# Designing a Minibinder Against Glucose-6-Phosphate Isomerase

The target is bacterial glucose-6-phosphate isomerase, possibly one domain of it, and the binder is a 65-residue minibinder.

Target sequence: MITVTARKLNEMKKVLMDETVFGPSEIYFVVKNPPQNITILLPNLLGKEFNKTYGHYHKPHYPEKYTLLYGKGAVLMQRLKNENDYFGDISKIKFVKLKLNKEFLIPKGFGHSLVNLGDVPLITKDDWNDKNASHLYEPITTKRGMGYYVVKGENGETEFVENCNYNNLPKLIW

Starting binder: MNDDAMEALAFYLILFINTDDPDKKEKIKQKMEKLESKLDIDADDGSGTIDINEFVDEFQKAVRR

The structures and binding outcomes described here were all computed; none was measured in a laboratory.

## Helix 1 beside the target's V31, L69 and Y70

The first variant carried two edits, I14→V and T49→S. In the starting design, the current lead, I14 on helix 1 lay against the target's L69 and Y70, while T49 on the binder's short strand touched the target's T3. Scored against the lead, the variant was predicted to bind worse, and the lead stayed as it was. No reliable pose emerged, so the new contacts are unknown. Valine is smaller than isoleucine and may have filled the space by L69 and Y70 less well, though T49→S could also have contributed.

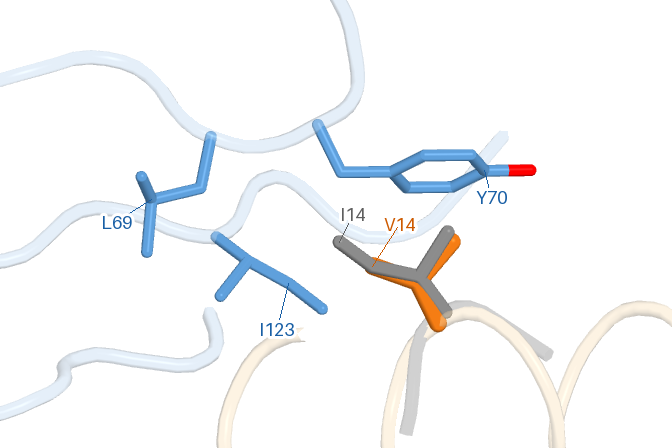
I14→V near the target's L69, Y70 and I123, with the old side chain in gray, the new one in orange and the target's residues in blue. Dashes in these pictures mark polar contacts in a single prediction; the text follows the consensus of the predictions, so the two can differ.

The next variant, L9→F with N18→L, changed two more helix 1 positions. L9 rested on the target's V31; N18 contacted Y70 and hydrogen-bonded to it. Recognition of the target was predicted to be far poorer than in the current lead, which was kept. The model again gave no dependable pose. Leucine cannot replace asparagine's hydrogen bond to Y70, a plausible part of the loss, but the larger F9 was never tested apart from it.

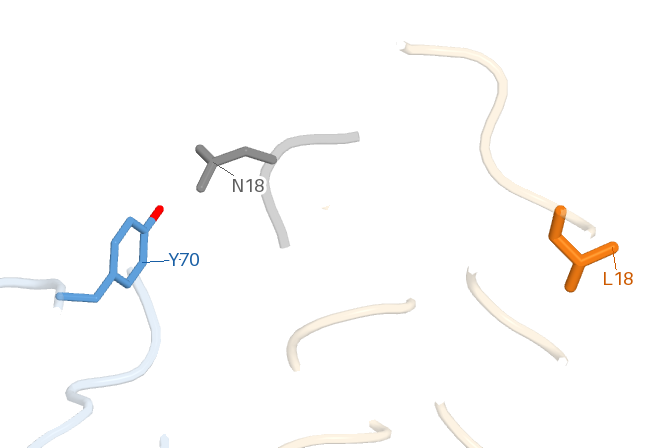
N18→L, laid onto the earlier design's pose, beside the target's Y70.

## A loop, helix 3 and helix 1 around I2, F29 and I40

D40→W and E58→I were made together. D40, in a loop, had no steady contact with the target. E58, on helix 3, lay against the target's F29 but sat close to E26, a residue of the same charge. Relative to the current lead, the pair was predicted to be beneficial for binding, and both edits were carried forward. W40 now met the target's I2, V4 and V31, and I58 touched E26 and F29. Nearby, L39 gained a backbone hydrogen bond with I2, and I41 reached M1 and T3, while F55 lost its contact with V31. Replacing a negative charge near E26 with a nonpolar side chain probably helped, but the two edits' shares cannot be separated.

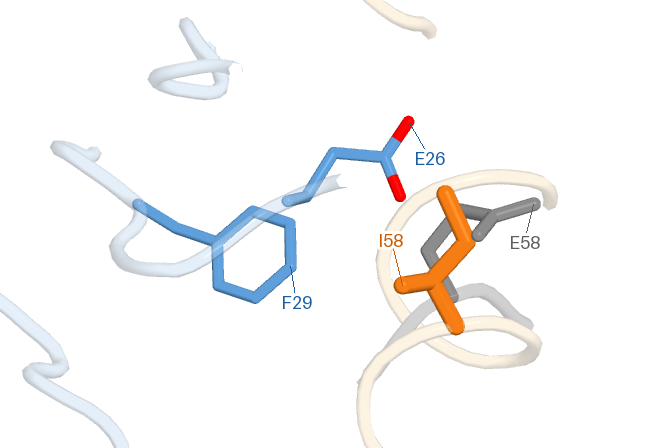
E58→I beside the target's E26 and F29.

Three edits followed: L13→I, I14→K and R65→E. L13 lay against the target's I40 and I14 against L69 and Y70; R65, near the end of the chain, touched nothing steadily. The variant seemed to diminish predicted affinity greatly, so the current lead remained. Its pose was too uncertain to read contacts from. Lysine puts a positive charge where isoleucine had met L69 and Y70, a likely cost, although the other edits came with it.

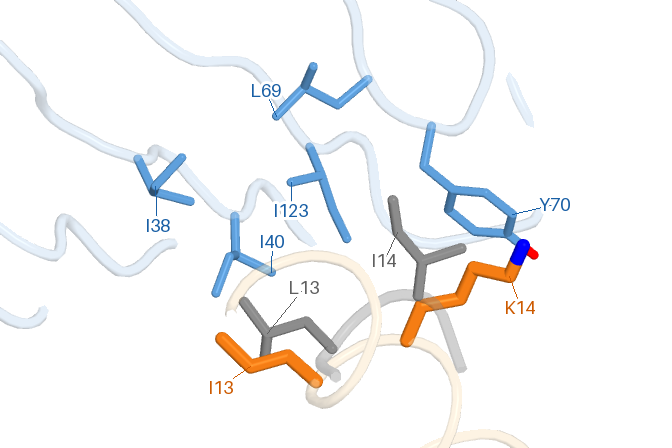
L13→I and I14→K near the target's I38, I40, L69, Y70 and I123.

The next variant combined E7→V, T49→P and I50→L. E7 only grazed the target's Q36, and T49 lightly met T3, V4 and T5. I50 made a backbone hydrogen bond with V4 and lay against V4 and F29. Against the current lead, binding was predicted to be worse, and the lead was retained. The binder had shifted into a different pose: V7 reached L69 and Y70, P49 had no steady contact, and L50 was left with a faint touch on I2. Losing I50's contacts fits the decline, but the shift prevents blaming one edit.

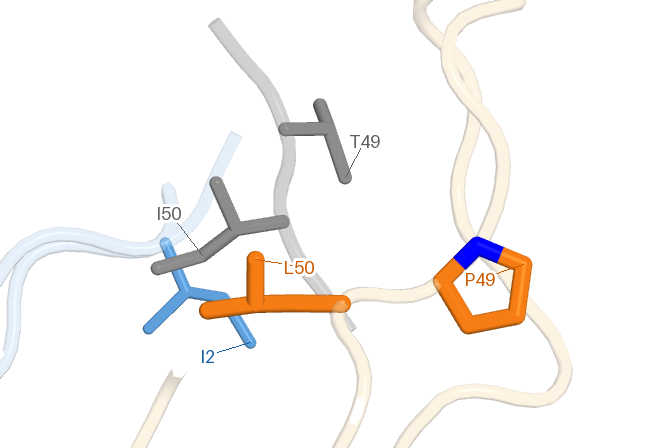
I50→L and T49→P near the target's I2, with the old binder laid onto the new pose.

## The end of helix 3, and the strand beside A6 and K8

T49→A, A62→E and R65→L came next. T49 lightly touched the target's T3, V4 and T5, A62 on helix 3 rested on L42, and R65 made no steady contact. Target recognition was predicted to be poorer than in the current lead, which was left unchanged. A49 kept light contact with V4 and T5, E62 touched P24 and L42, and L65 still met nothing. Placing a charged glutamate against nonpolar P24 and L42 may have been costly, though the contacts do not settle the matter.

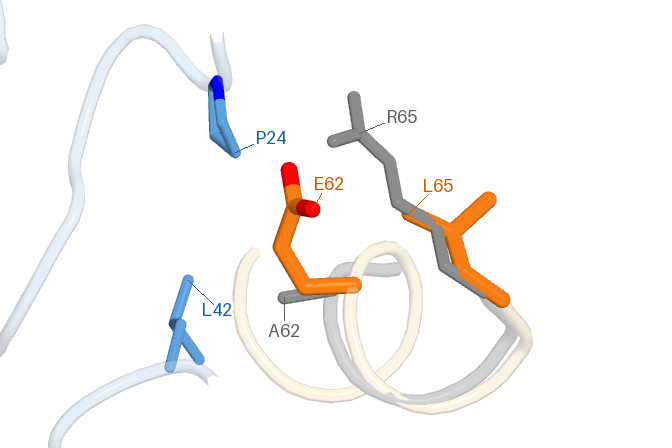
A62→E and R65→L near the target's P24 and L42.

Another variant joined E7→D, I14→R and R65→L. E7 brushed the target's Q36, I14 lay against L69 and Y70, and R65 touched nothing steadily. Relative to the current lead, this set was predicted to be strongly detrimental to binding, and the lead was kept. No trustworthy pose was found. Arginine, like the lysine tried earlier, brings a positive charge to a spot that isoleucine had filled with a nonpolar side chain, which may explain part of the loss.

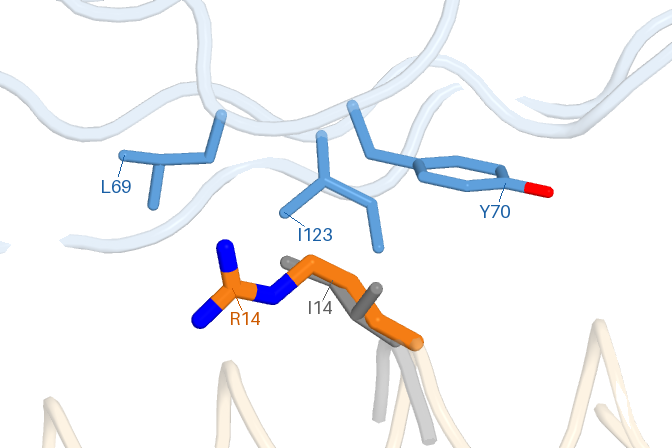
I14→R near the target's L69, Y70 and I123.

E36→P, G48→T and D51→S were then combined. Neither E36 nor D51 had a steady contact, while G48 made a backbone hydrogen bond with the target's A6. The variant seemed to enhance predicted affinity by a large margin, and all three edits entered the lead. P36 formed a backbone hydrogen bond with I2; T48 kept the one to A6 and also touched K8; S51 still contacted nothing. L13 gained I123, S37 gained I2 and K38 gained M1, while L39 lost its hydrogen bond with I2 and W40 lost I2 and V4. The added contacts from P36 and T48 may have contributed, but no single edit can take the credit.

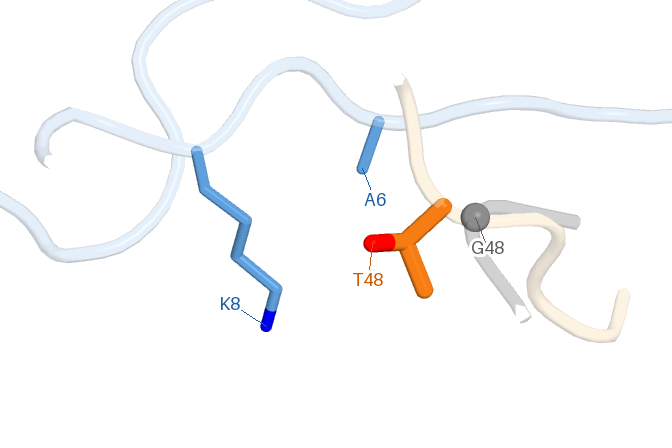
G48→T beside the target's A6 and K8.

## From V31 to the strand at K32

M6→I, L9→S and A43→Y were tested together. M6 on helix 1 spanned the target's I2, V31, N33, Q36, N37 and I38; L9 rested on V31, and A43 lightly touched T5. Against the current lead, binding was predicted to be far worse, and the lead stood. The pose could not be trusted. Serine is smaller and more polar than leucine, so it would probably suit V31 less well, but M6→I and A43→Y may also have done harm.

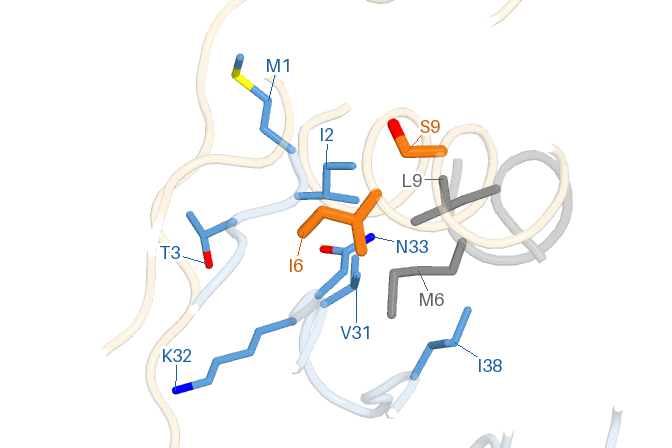
M6→I and L9→S, laid onto the earlier design's pose, near the target's M1, I2, T3, V31, K32, N33 and I38.

Next came I17→T, A43→P and T49→P. I17 lay against the target's Y70 and P121, A43 lightly touched T5, and T49 lightly met V4 and T5. Recognition was predicted to be about equal to that of the current lead, so these edits were not carried forward. T17 kept Y70 but not P121, P43 made a firmer contact with T5, and P49 matched T49's light touches. L13 lost I123. The gain at T5 may have offset the losses, but this is uncertain.

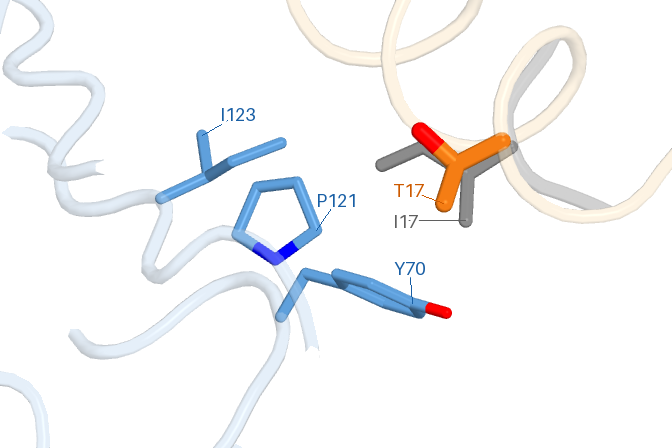
I17→T near the target's Y70, P121 and I123.

A5→P, D45→T and S47→G formed the next variant. A5 lightly touched the target's I2. D45 had a salt bridge and a backbone hydrogen bond to R7 and lay against Y137, while S47 rested on R7. Relative to the current lead, the set was predicted to be beneficial for binding, and all three edits were kept. P5 made a fuller contact with I2. T45 touched V30, hydrogen-bonded to K32 and made a backbone hydrogen bond to Y137; G47 only lightly met T5, A6, R7 and E11. D42 gained K32, and D44 gained S134 despite lying near the like-charged D130. The new contacts around K32 may have helped, but the edits were not tested separately.

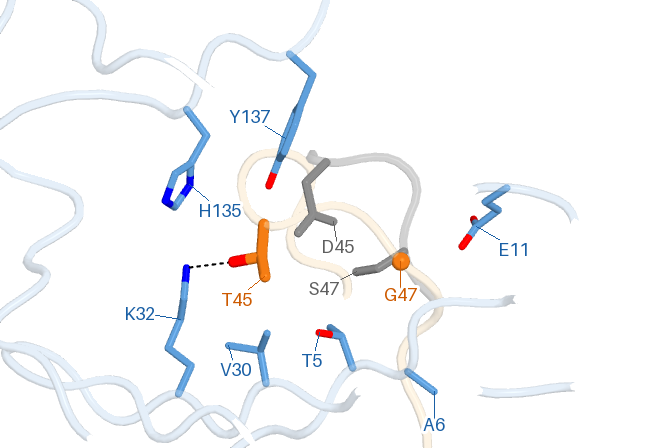
D45→T and S47→G near the target's T5, A6, E11, V30, K32, H135 and Y137, with the old binder laid onto the new pose.

## Helix 1 and helix 3 around V4 and I40

M6→D, L13→A and F55→H altered three contact positions. M6 touched the target's I2, V31, K32, N33, Q36, N37 and I38; L13 met I40 and I123; F55 on helix 3 met V4, F29 and I40. The variant seemed to diminish predicted affinity severely, leaving the current lead in place. No firm pose was available. Aspartate is shorter than methionine and charged, so it was probably a poor substitute across the nonpolar part of that surface, though all three edits may have contributed.

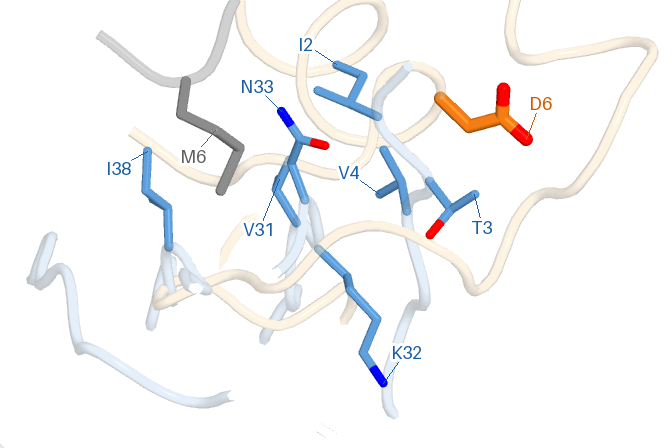
M6→D, laid onto the earlier design's pose, near the target's I2, T3, V4, V31, K32, N33 and I38.

D4→P and F11→Y were changed next, neither D4 nor F11 having a steady contact with the target. Against the current lead, binding was predicted to be worse, so the lead was retained. P4 and Y11 also touched nothing steadily. Elsewhere, T45 gained contact with K32, but D42 lost K32 and D44 lost its hydrogen bonds to H135's side chain and backbone. Those losses fit the result, but the contacts do not show how the edits caused them.

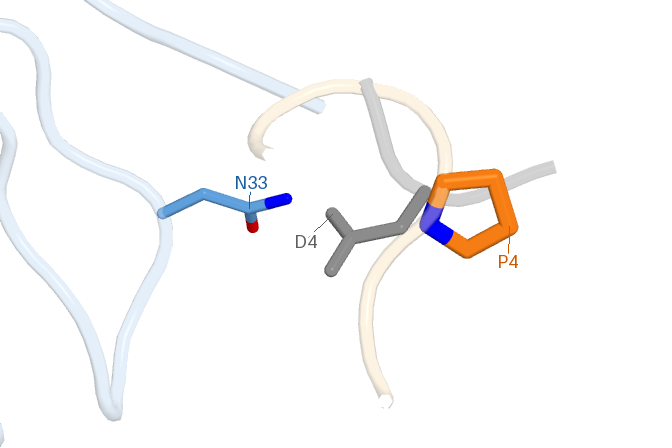
D4→P near the target's N33.

N18→E, I50→L and F55→H were then combined. N18 contacted and hydrogen-bonded to the target's Y70. I50 made a backbone hydrogen bond with V4 and lay against V4, A6 and F29, while F55 met V4, F29 and I40. Recognition was predicted to be far poorer than in the current lead, which remained. The pose was unreliable. Histidine is more polar than phenylalanine and may suit these nonpolar neighbors less well, but its effect was not isolated.

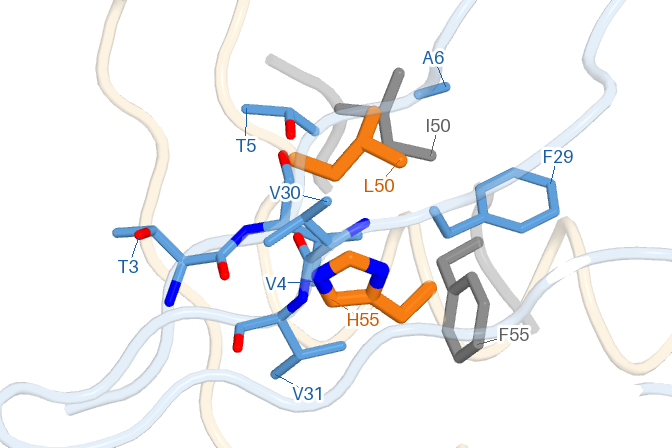
I50→L and F55→H, laid onto the earlier design's pose, near the target's T3, V4, T5, A6, F29, V30 and V31.

## The strand at K32 and the helices beside it

T45→D, T49→P and R65→G came next. T45 touched the target's V30, hydrogen-bonded to K32 and made a backbone hydrogen bond to Y137. T49 lightly met V4 and T5; R65 touched nothing steadily. Relative to the current lead, the set was predicted to be roughly neutral for binding, and the lead was not changed. D45 formed a salt bridge with K32, a hydrogen bond to T5 and backbone hydrogen bonds to R7 and Y137. P49 kept the light contacts, and G65 had none. G46 gained a backbone hydrogen bond to R7 and T48 gained K8, but D44 lost its hydrogen bond to H135's side chain. Aspartate's negative charge suits K32, which may have balanced what was lost.

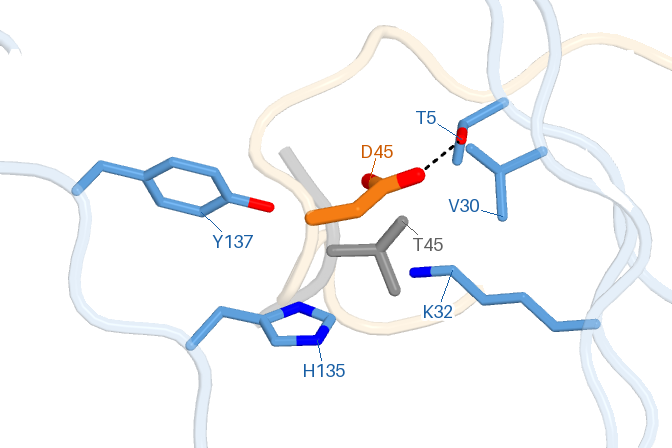
T45→D near the target's T5, V30, K32, H135 and Y137.

L13→E, L35→K and F55→V were made together. L13 met the target's I40 and I123, L35 lightly touched I2, and F55 lay against V4, F29 and I40. The variant seemed to diminish predicted affinity greatly, and the current lead stayed. No dependable pose resulted. Glutamate places a charge beside nonpolar I40 and I123, while valine is smaller than phenylalanine; either change could have hurt.

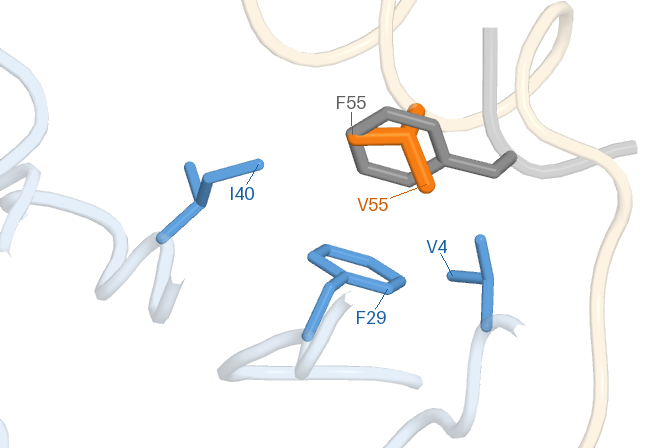
F55→V near the target's V4, F29 and I40.

L9→Y, N18→Y and T45→Y placed three tyrosines at the interface. L9 rested on the target's V31, N18 contacted and hydrogen-bonded to Y70, and T45 met V30, K32 and Y137 as before. Against the current lead, binding was predicted to be far worse, so the lead was kept. The pose was again uncertain. Tyrosine is much larger than the residues it replaced, so crowding is a reasonable suspicion, but its source cannot be assigned.

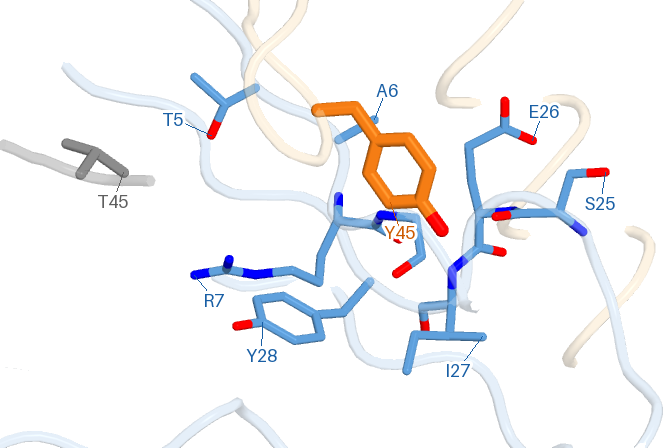
T45→Y, laid onto the earlier design's pose, near the target's T5, A6, R7, K8, S25, E26, I27 and Y28.

## What this target wants from a binder

The overall best was the lead formed by A5→P, D45→T and S47→G on top of the edits kept earlier. It was predicted to bind far better than the starting design.

Best design: MNDDPMEALAFYLILFINTDDPDKKEKIKQKMEKLPSKLWIDADTGGTTISINEFVDIFQKAVRR

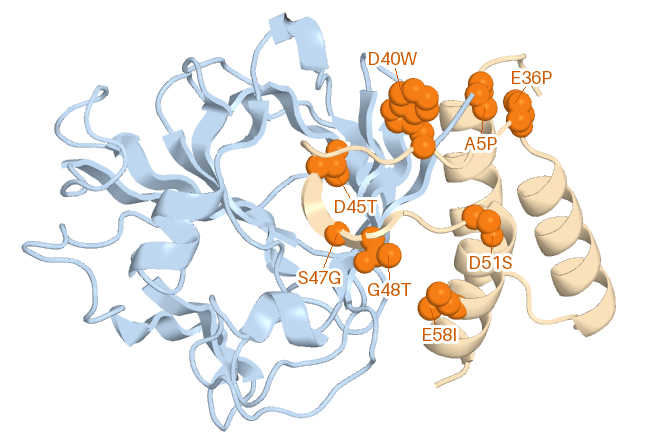
The whole complex, with the target in pale blue, the binder in pale orange and the side chains that differ from the starting design as orange spheres.

The predictions favor a mostly nonpolar helix 1: M6 across I2, V31 and I38, L9 on V31, L13 on I40 and I123, and I14 on L69 and Y70. Every replacement tried at these positions accompanied a loss, so caution is wise even with similar side chains. Charges at I14 look especially risky. N18 deserves the same care: leucine, glutamate and tyrosine all appeared in much weaker variants. I17 seems more flexible, since threonine was tolerated in combination.

On helix 3, the predictions favor F55 against V4, F29 and I40, and a nonpolar residue at position 58, near E26. I50 is best kept for its contacts with V4, A6 and F29. Near K32, threonine and aspartate both appear workable at position 45, while tyrosine came with a large loss. Proline at position 49 was tolerated in two combinations, though not in the one that shifted the pose. Because most edits were tested in groups, these are preferences to build on, not proof of what each residue contributes.